# Single-residue edits to an antibody Fv against a DUF370 protein

The target was a DUF370 domain-containing protein from Bacillota.

Target sequence: MFLSIGNDMAVRDRSIIGIFDLDNTSTSKRTREFLNRAEREGEVIPCDDLPKSFILTAEYGFSRVHLTALNAATLEKRLK

Starting Fv, with heavy (HC) and light (LC) chains each numbered sequentially: VH: QITLKESGPTLVKPTQTLTLTCTFSGFSVNTPGTLASWIRQPPGKALEWLASIFSEDGKYYNPSLKSRLTVTKDTSKNQVVLTMTNMDPVDTATYYCARTGNDGSNYWGQGTLVTVSS VL: DIQMTQSPSSLSTSVGDRVTITCRASQDINDYLAWYQQKPGKAPKLLIYDATSLASGVASRFSGSGSGTDFTFTISSLQPEDVATYFCQQWHLVPWTFGQGTKLEIK

Predicted complex (target, then binder):
Amino acid sequence: MFLSIGNDMAVRDRSIIGIFDLDNTSTSKRTREFLNRAEREGEVIPCDDLPKSFILTAEYGFSRVHLTALNAATLEKRLK
Amino acid sequence: QITLKESGPTLVKPTQTLTLTCTFSGFSVNTPGTLASWIRQPPGKALEWLASIFSEDGKYYNPSLKSRLTVTKDTSKNQVVLTMTNMDPVDTATYYCARTGNDGSNYWGQGTLVTVSS
Amino acid sequence: DIQMTQSPSSLSTSVGDRVTITCRASQDINDYLAWYQQKPGKAPKLLIYDATSLASGVASRFSGSGSGTDFTFTISSLQPEDVATYFCQQWHLVPWTFGQGTKLEIK
């Protein structure tokens, strides 16, 4: 089963580790450091618009970060 | 139609550096989330994963060979390149490139036999 | 590293027979297992992914089952064109690792 995440992109729901908002009070220094490291290591798949959330996945044994302009609540509704 | 083709030398002397090129047709190496991999098969033996590279430039290497391997992407030529240093006769194998898509698709090149001998 | 142990190493049987090949992982790989067919001088061909899912264009006589550490590949009725080496691959953790293969022949 696939979750649509915008930009004609989808992720396998079974690969999803977590869905995280980028614009709420839970965005920590640790989260920013994680995202910066992930981008430097080529683990981040960008989106066309300003990202509102990211999806952490495990794909083919590799950790991936999908940026999306959809917020986490919208994505979580699509999973139901 | 997606195809992959390996190219490079078929004979290499011990201690030399092998450079292999995988050329993609019908698909861009820059398509988001694209995973390209190098896998080898010694004659009569199991396949061995060497390295992978994502279109976002994330690079991953088999730990047993990591010091000898470099994988890179050449967007302008639509290619993925493997370099393997200090070749030895035990490295004689057929070398394959493969592409795995977001949809679980799995494409392999025909393979190229690389023989390492004096 | 996750070791993949495949059994049997070779098999000789008749056209129309049911063929069963097993693969055991040294640790839990959930269902992140693929089965490949390889004919001499050719690249591997994906038959089964996610342990049980038939790849596009693959004949329905091929099937896979199992999860966790014990996996089974089945050919329901062997055909002459099925002479090949078959092997499993885990893609749960890097390095990806492959079974050593089962060489299938017809008597």

All structures were predicted, and every effect came from comparing computed interfaces rather than from measurement.

## 1. HC p.Gly33Leu

Leucine replaced HC Gly33, a CDR-H1 residue that only grazed target Arg64. The edit was predicted to be tolerated, and the starting design remained the running best. Leu33 rested against target Phe2 and Ala10, and LC Tyr32 reached target Arg14. These added contacts did not explain the lack of benefit.

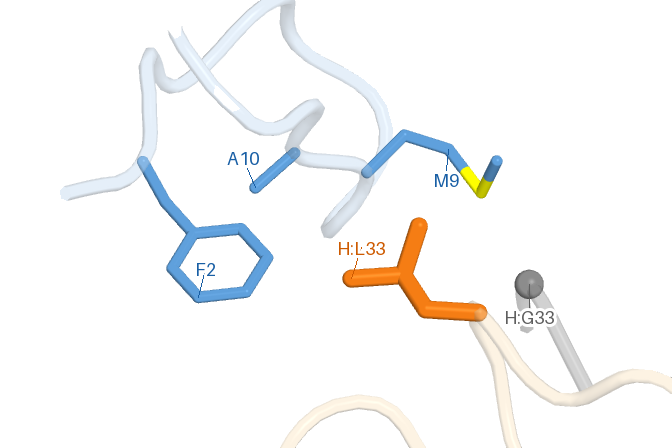
HC p.Gly33Leu, with the old binder laid onto the new pose, the old side chain in gray, the new one in orange and target Phe2, Met9 and Ala10 in blue. The close-ups each come from a single predicted structure, whose polar contacts are dashed; the text goes by what most predictions agree on, which may be fewer bonds.

## 2. LC p.Trp91Tyr

In CDR-L3, Trp91 lay against target Tyr60 and shared a backbone hydrogen bond with target Gly61. Tyrosine was predicted to be advantageous here, and this design became the running best. Tyr91 kept both interactions, while LC Tyr32 gained a hydrogen bond to target Arg14. The smaller ring may have let the neighbouring loops settle more closely against the target.

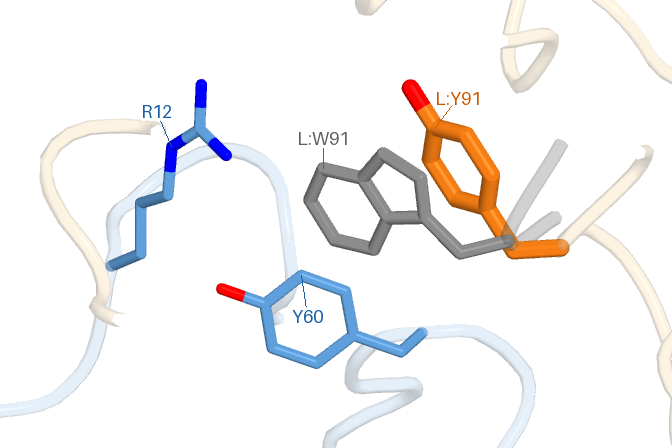
LC p.Trp91Tyr beside target Arg12 and Tyr60.

## 3. HC p.Glu56Asp

This edit shortened Glu56 of CDR-H2, which touched target Met9 and Ile45 and formed a salt bridge with target Arg64. It was expected neither to help nor to hurt and was not carried forward. Asp56 lost the Met9 contact but retained the other two, suggesting that negative charge mattered more than length.

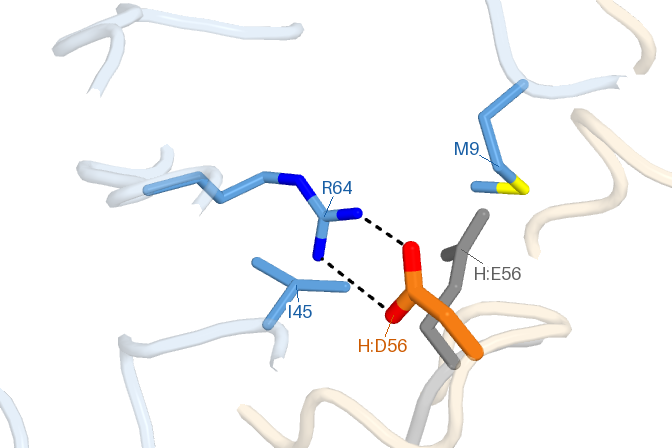
HC p.Glu56Asp with target Met9, Ile45 and Arg64.

## 4. HC p.Tyr60Phe

HC Tyr60, in CDR-H2, contacted target Glu43 and Phe62 and hydrogen-bonded to the backbone of target Ser63. Removing its hydroxyl was predicted to be severely damaging. The Fv could no longer be placed reliably on the target, so its new contacts were unknown. Because phenylalanine preserves the ring, the hydroxyl's bond to Ser63 was the likely missing element.

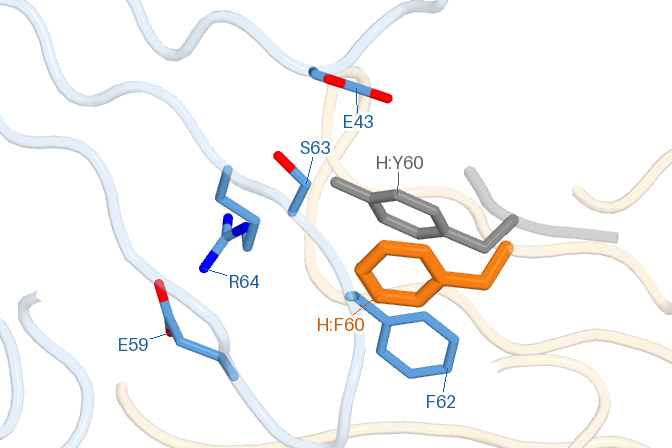
HC p.Tyr60Phe laid onto the earlier pose, near target Glu43, Phe62, Ser63 and Arg64.

## 5. LC p.Val94Ala

Val94 of CDR-L3, which leaned on target Phe62, was trimmed to alanine. The edit was expected to help and joined LC p.Trp91Tyr in the running best. Ala94 still touched Phe62 and added a backbone hydrogen bond with target Gly61, although LC Tyr91 lost its packing against target Tyr60. Removing the branched side chain probably let the two backbones draw together.

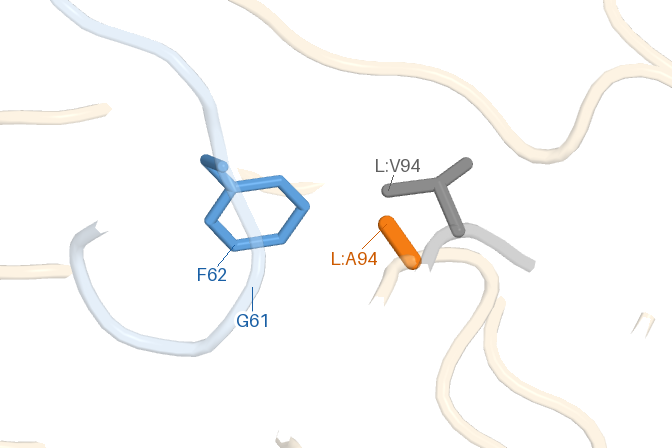
LC p.Val94Ala next to target Gly61 and Phe62.

## 6. LC p.Tyr91His

Histidine replaced LC Tyr91, whose remaining contact was the backbone bond with target Gly61. This was predicted to be damaging relative to the running best. His91 kept that bond and reached target Tyr60, but HC Phe54 lost its own contact with that tyrosine. The smaller, more polar imidazole may have supported the surrounding packing less well.

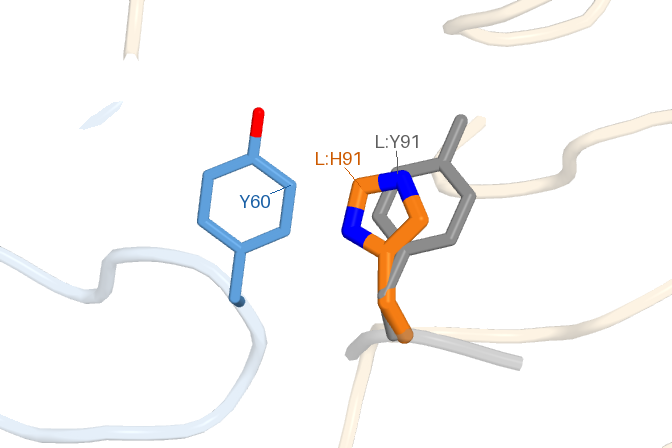
LC p.Tyr91His beside target Tyr60.

## 7. HC p.Pro32Gly

Pro32 in CDR-H1 made only glancing contact with target Asp8. Glycine was predicted to be tolerated, leaving the running best unchanged. Gly32 had no persistent partner on the target, and this peripheral position apparently depended little on proline's ring or rigidity.

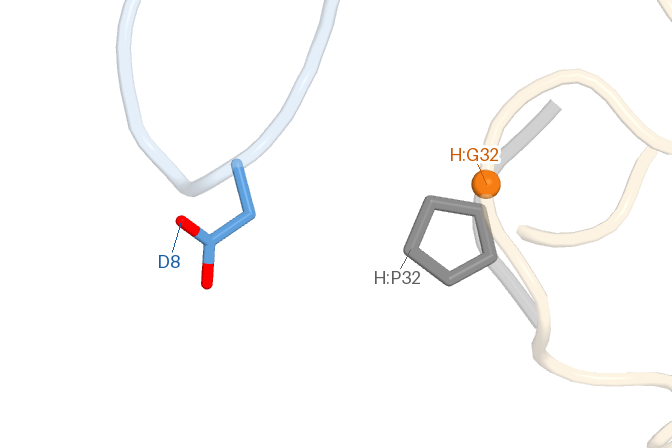
HC p.Pro32Gly near target Asp8.

## 8. HC p.Glu56Lys

This design reversed the charge of HC Glu56, which paired with target Arg64 and lay along target Met9 and Ile45. The reversal was expected to hurt. Lys56 still touched Met9, and its backbone and that of HC Asp57 hydrogen-bonded to Arg64. Those bonds seemingly could not offset losing the salt bridge and bringing like charges together.

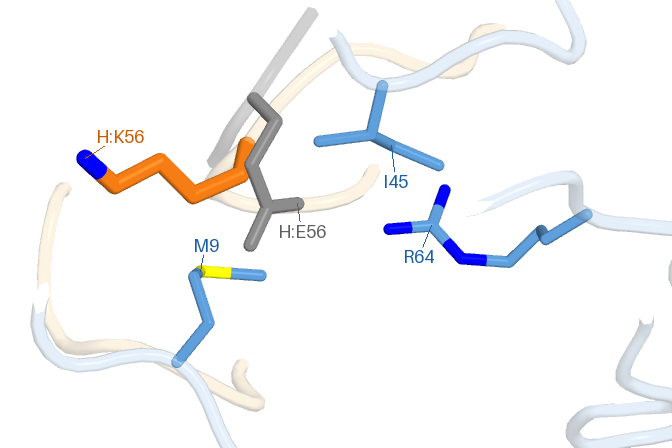
HC p.Glu56Lys with target Met9, Ile45 and Arg64.

## 9. HC p.Phe54Tyr

Phe54 of CDR-H2 sat among target Tyr60, Phe62 and Arg64. Adding a hydroxyl was predicted to be damaging. Tyr54 kept only the Phe62 and Arg64 contacts, and the hydrogen bonds from LC Tyr32 to target Arg14 and from LC Ala94 to target Gly61 disappeared. HC Gly58 gained a backbone bond with target Gly42. Accommodating the hydroxyl may have nudged the target away from the LC.

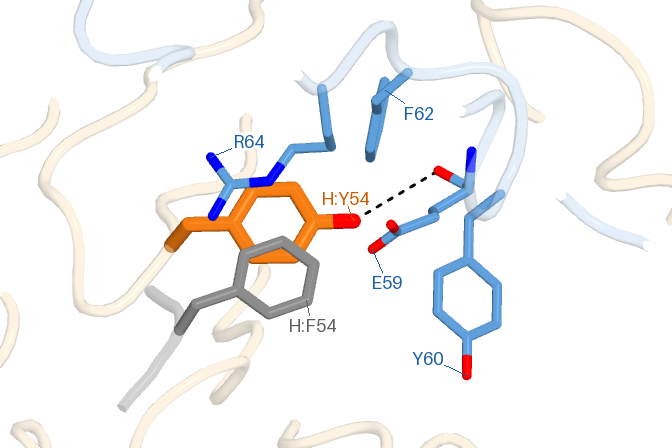
HC p.Phe54Tyr among target Glu59, Tyr60, Phe62 and Arg64.

## 10. HC p.Tyr60Leu

Leucine took the place of HC Tyr60, the partner of target Glu43, Phe62 and Ser63. This edit was expected to hurt greatly, and no dependable binding geometry emerged. Leucine offers neither a flat ring for Phe62 nor a hydroxyl for the Ser63 backbone, so hydrophobicity alone was probably insufficient.

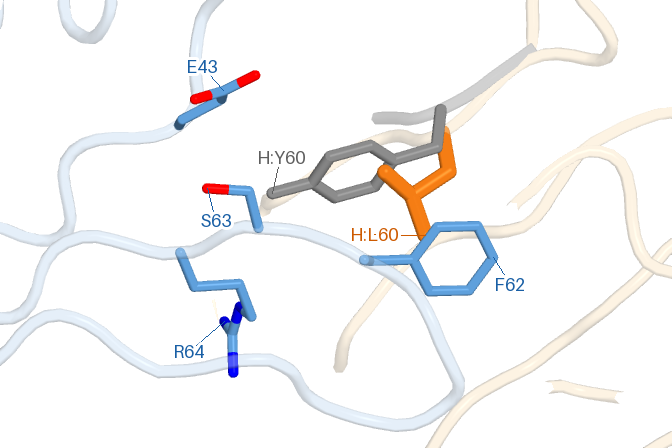
HC p.Tyr60Leu laid onto the earlier pose, with target Glu43, Phe62, Ser63 and Arg64.

## 11. HC p.Phe54Leu

The ring of HC Phe54, spanning target Tyr60, Phe62 and Arg64, was exchanged for an aliphatic side chain. The exchange was predicted to be highly damaging. Leu54 reached only Arg64. The HC Glu56 salt bridge was also lost, as were the hydrogen bonds from HC Tyr60 to target Ser63 and from LC Tyr32 to target Arg14. The phenyl ring likely held the target in register for these polar interactions.

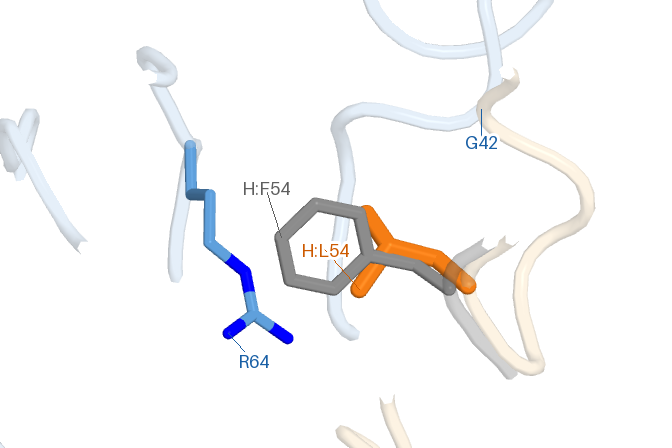
HC p.Phe54Leu near target Gly42 and Arg64, with the old binder laid onto the new pose.

## 12. LC p.Tyr91Leu

LC Tyr91, bonded through its backbone to target Gly61, was changed to leucine. A strongly damaging effect was predicted. Leu91 touched target Tyr60 but lacked the Gly61 bond, and the Fv shifted on the target. HC Leu35 and Ser52 parted from target Phe62, and HC Phe54 from target Tyr60, while HC Gly58 gained a backbone bond with target Gly42. An aromatic residue here appeared to help orient both chains.

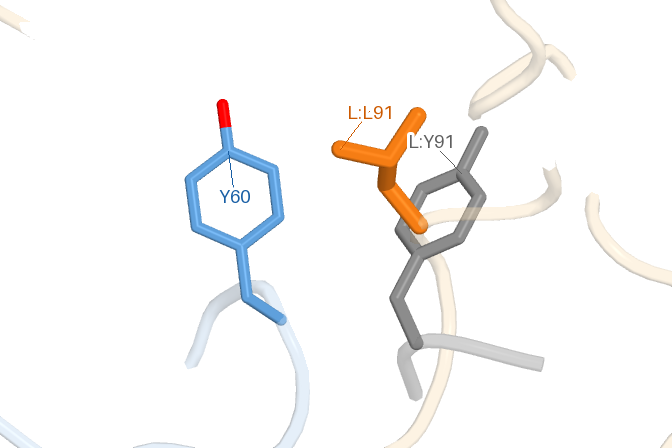
LC p.Tyr91Leu beside target Tyr60.

## 13. HC p.Glu56Phe

Phenylalanine replaced HC Glu56, which combined contacts to target Met9 and Ile45 with an ion pair to target Arg64. The edit was expected to hurt severely. The modelled complex was too uncertain to assign contacts, but a bulky, uncharged ring plausibly crowded the site while depriving Arg64 of its counter-charge.

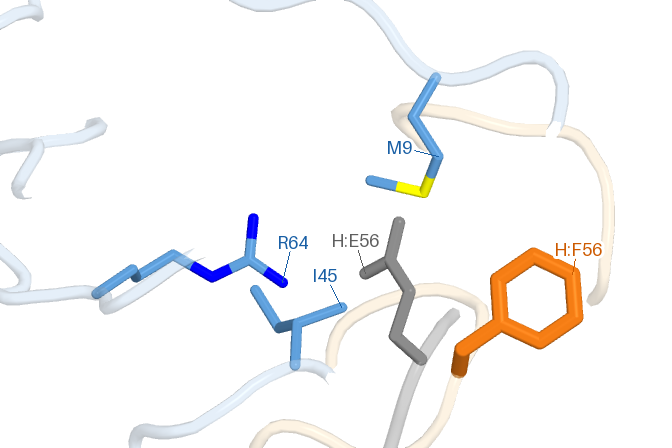
HC p.Glu56Phe laid onto the earlier pose, with target Met9, Ile45 and Arg64.

## 14. HC p.Tyr60Lys

HC Tyr60, which adjoined target Glu43 and Phe62 and bonded to target Ser63, became lysine. This was predicted to be very damaging. Lys60 formed a salt bridge with Glu43 and still touched Phe62, but lacked the Ser63 bond. HC Ser52, Phe54 and Asn102 lost contact with target Phe62, Tyr60 and Phe2, respectively. The ion pair was apparently no substitute for a hydroxyl held in place by a rigid ring.

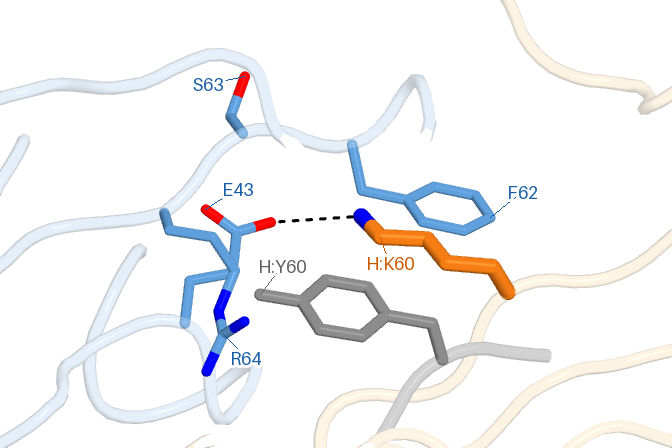
HC p.Tyr60Lys with target Glu43, Phe62, Ser63 and Arg64.

## 15. HC p.Gly58Gln

Glutamine replaced Gly58 of CDR-H2, which merely brushed target Gly42. The edit was predicted to be advantageous and entered the running best. Gln58 nestled against target Gly42, Glu43, Ile45 and Arg64, hydrogen-bonding to Arg64 and to the backbone of target Val44. LC Tyr91 also regained contact with target Tyr60. The side chain probably filled unused space, where its amide could both donate and accept hydrogen bonds.

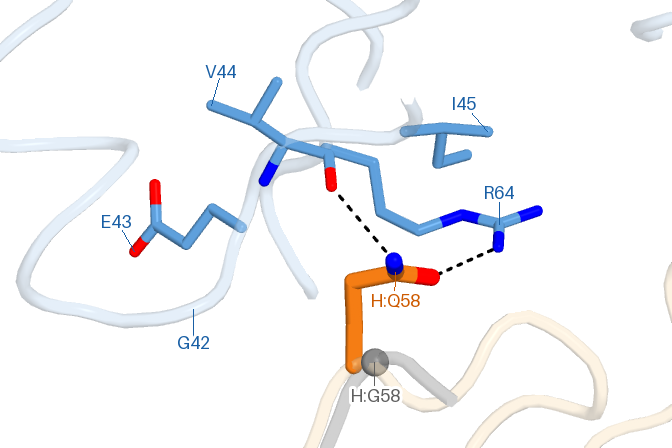
HC p.Gly58Gln among target Gly42, Glu43, Val44, Ile45 and Arg64.

## Final design

The best design combined LC p.Trp91Tyr/p.Val94Ala with HC p.Gly58Gln. Together, these edits were predicted to be highly advantageous relative to the start.

Final sequence: VH: QITLKESGPTLVKPTQTLTLTCTFSGFSVNTPGTLASWIRQPPGKALEWLASIFSEDQKYYNPSLKSRLTVTKDTSKNQVVLTMTNMDPVDTATYYCARTGNDGSNYWGQGTLVTVSS VL: DIQMTQSPSSLSTSVGDRVTITCRASQDINDYLAWYQQKPGKAPKLLIYDATSLASGVASRFSGSGSGTDFTFTISSLQPEDVATYFCQQYHLAPWTFGQGTKLEIK

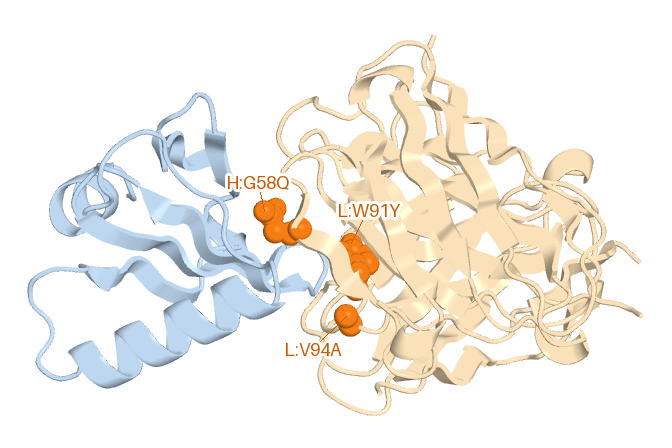
The final complex, with the target in pale blue, the Fv in pale orange and the side chains that differ from the start as orange spheres.

## What the target wants from a binder

The predictions favored enclosing target Tyr60, Gly61 and Phe62 with closely fitting rings and backbone hydrogen bonds. Among the residues tried, phenylalanine suited HC 54, tyrosine LC 91 and the small alanine LC 94. HC Leu35, Trp49, Ser52, Thr100 and Gly101 and LC Trp96 completed this enclosure but were not varied.

Alongside it, the predictions favored tyrosine at HC 60 for the target Ser63 backbone, an acid at HC 56 for target Arg64, and glutamine at HC 58 for the target loop from Gly42 to Ile45. LC Asp31 and Asp50 supplied counter-charges to the target's Arg12 and Arg14 patch, although their importance was untested.

The predictions disfavored replacing HC Tyr60 even with phenylalanine, putting lysine or phenylalanine at HC 56, hydroxylating or removing the ring at HC 54, and using histidine or leucine at LC 91. The edits at HC 32 and 33 made little difference, so an added contact did not by itself mean stronger predicted binding.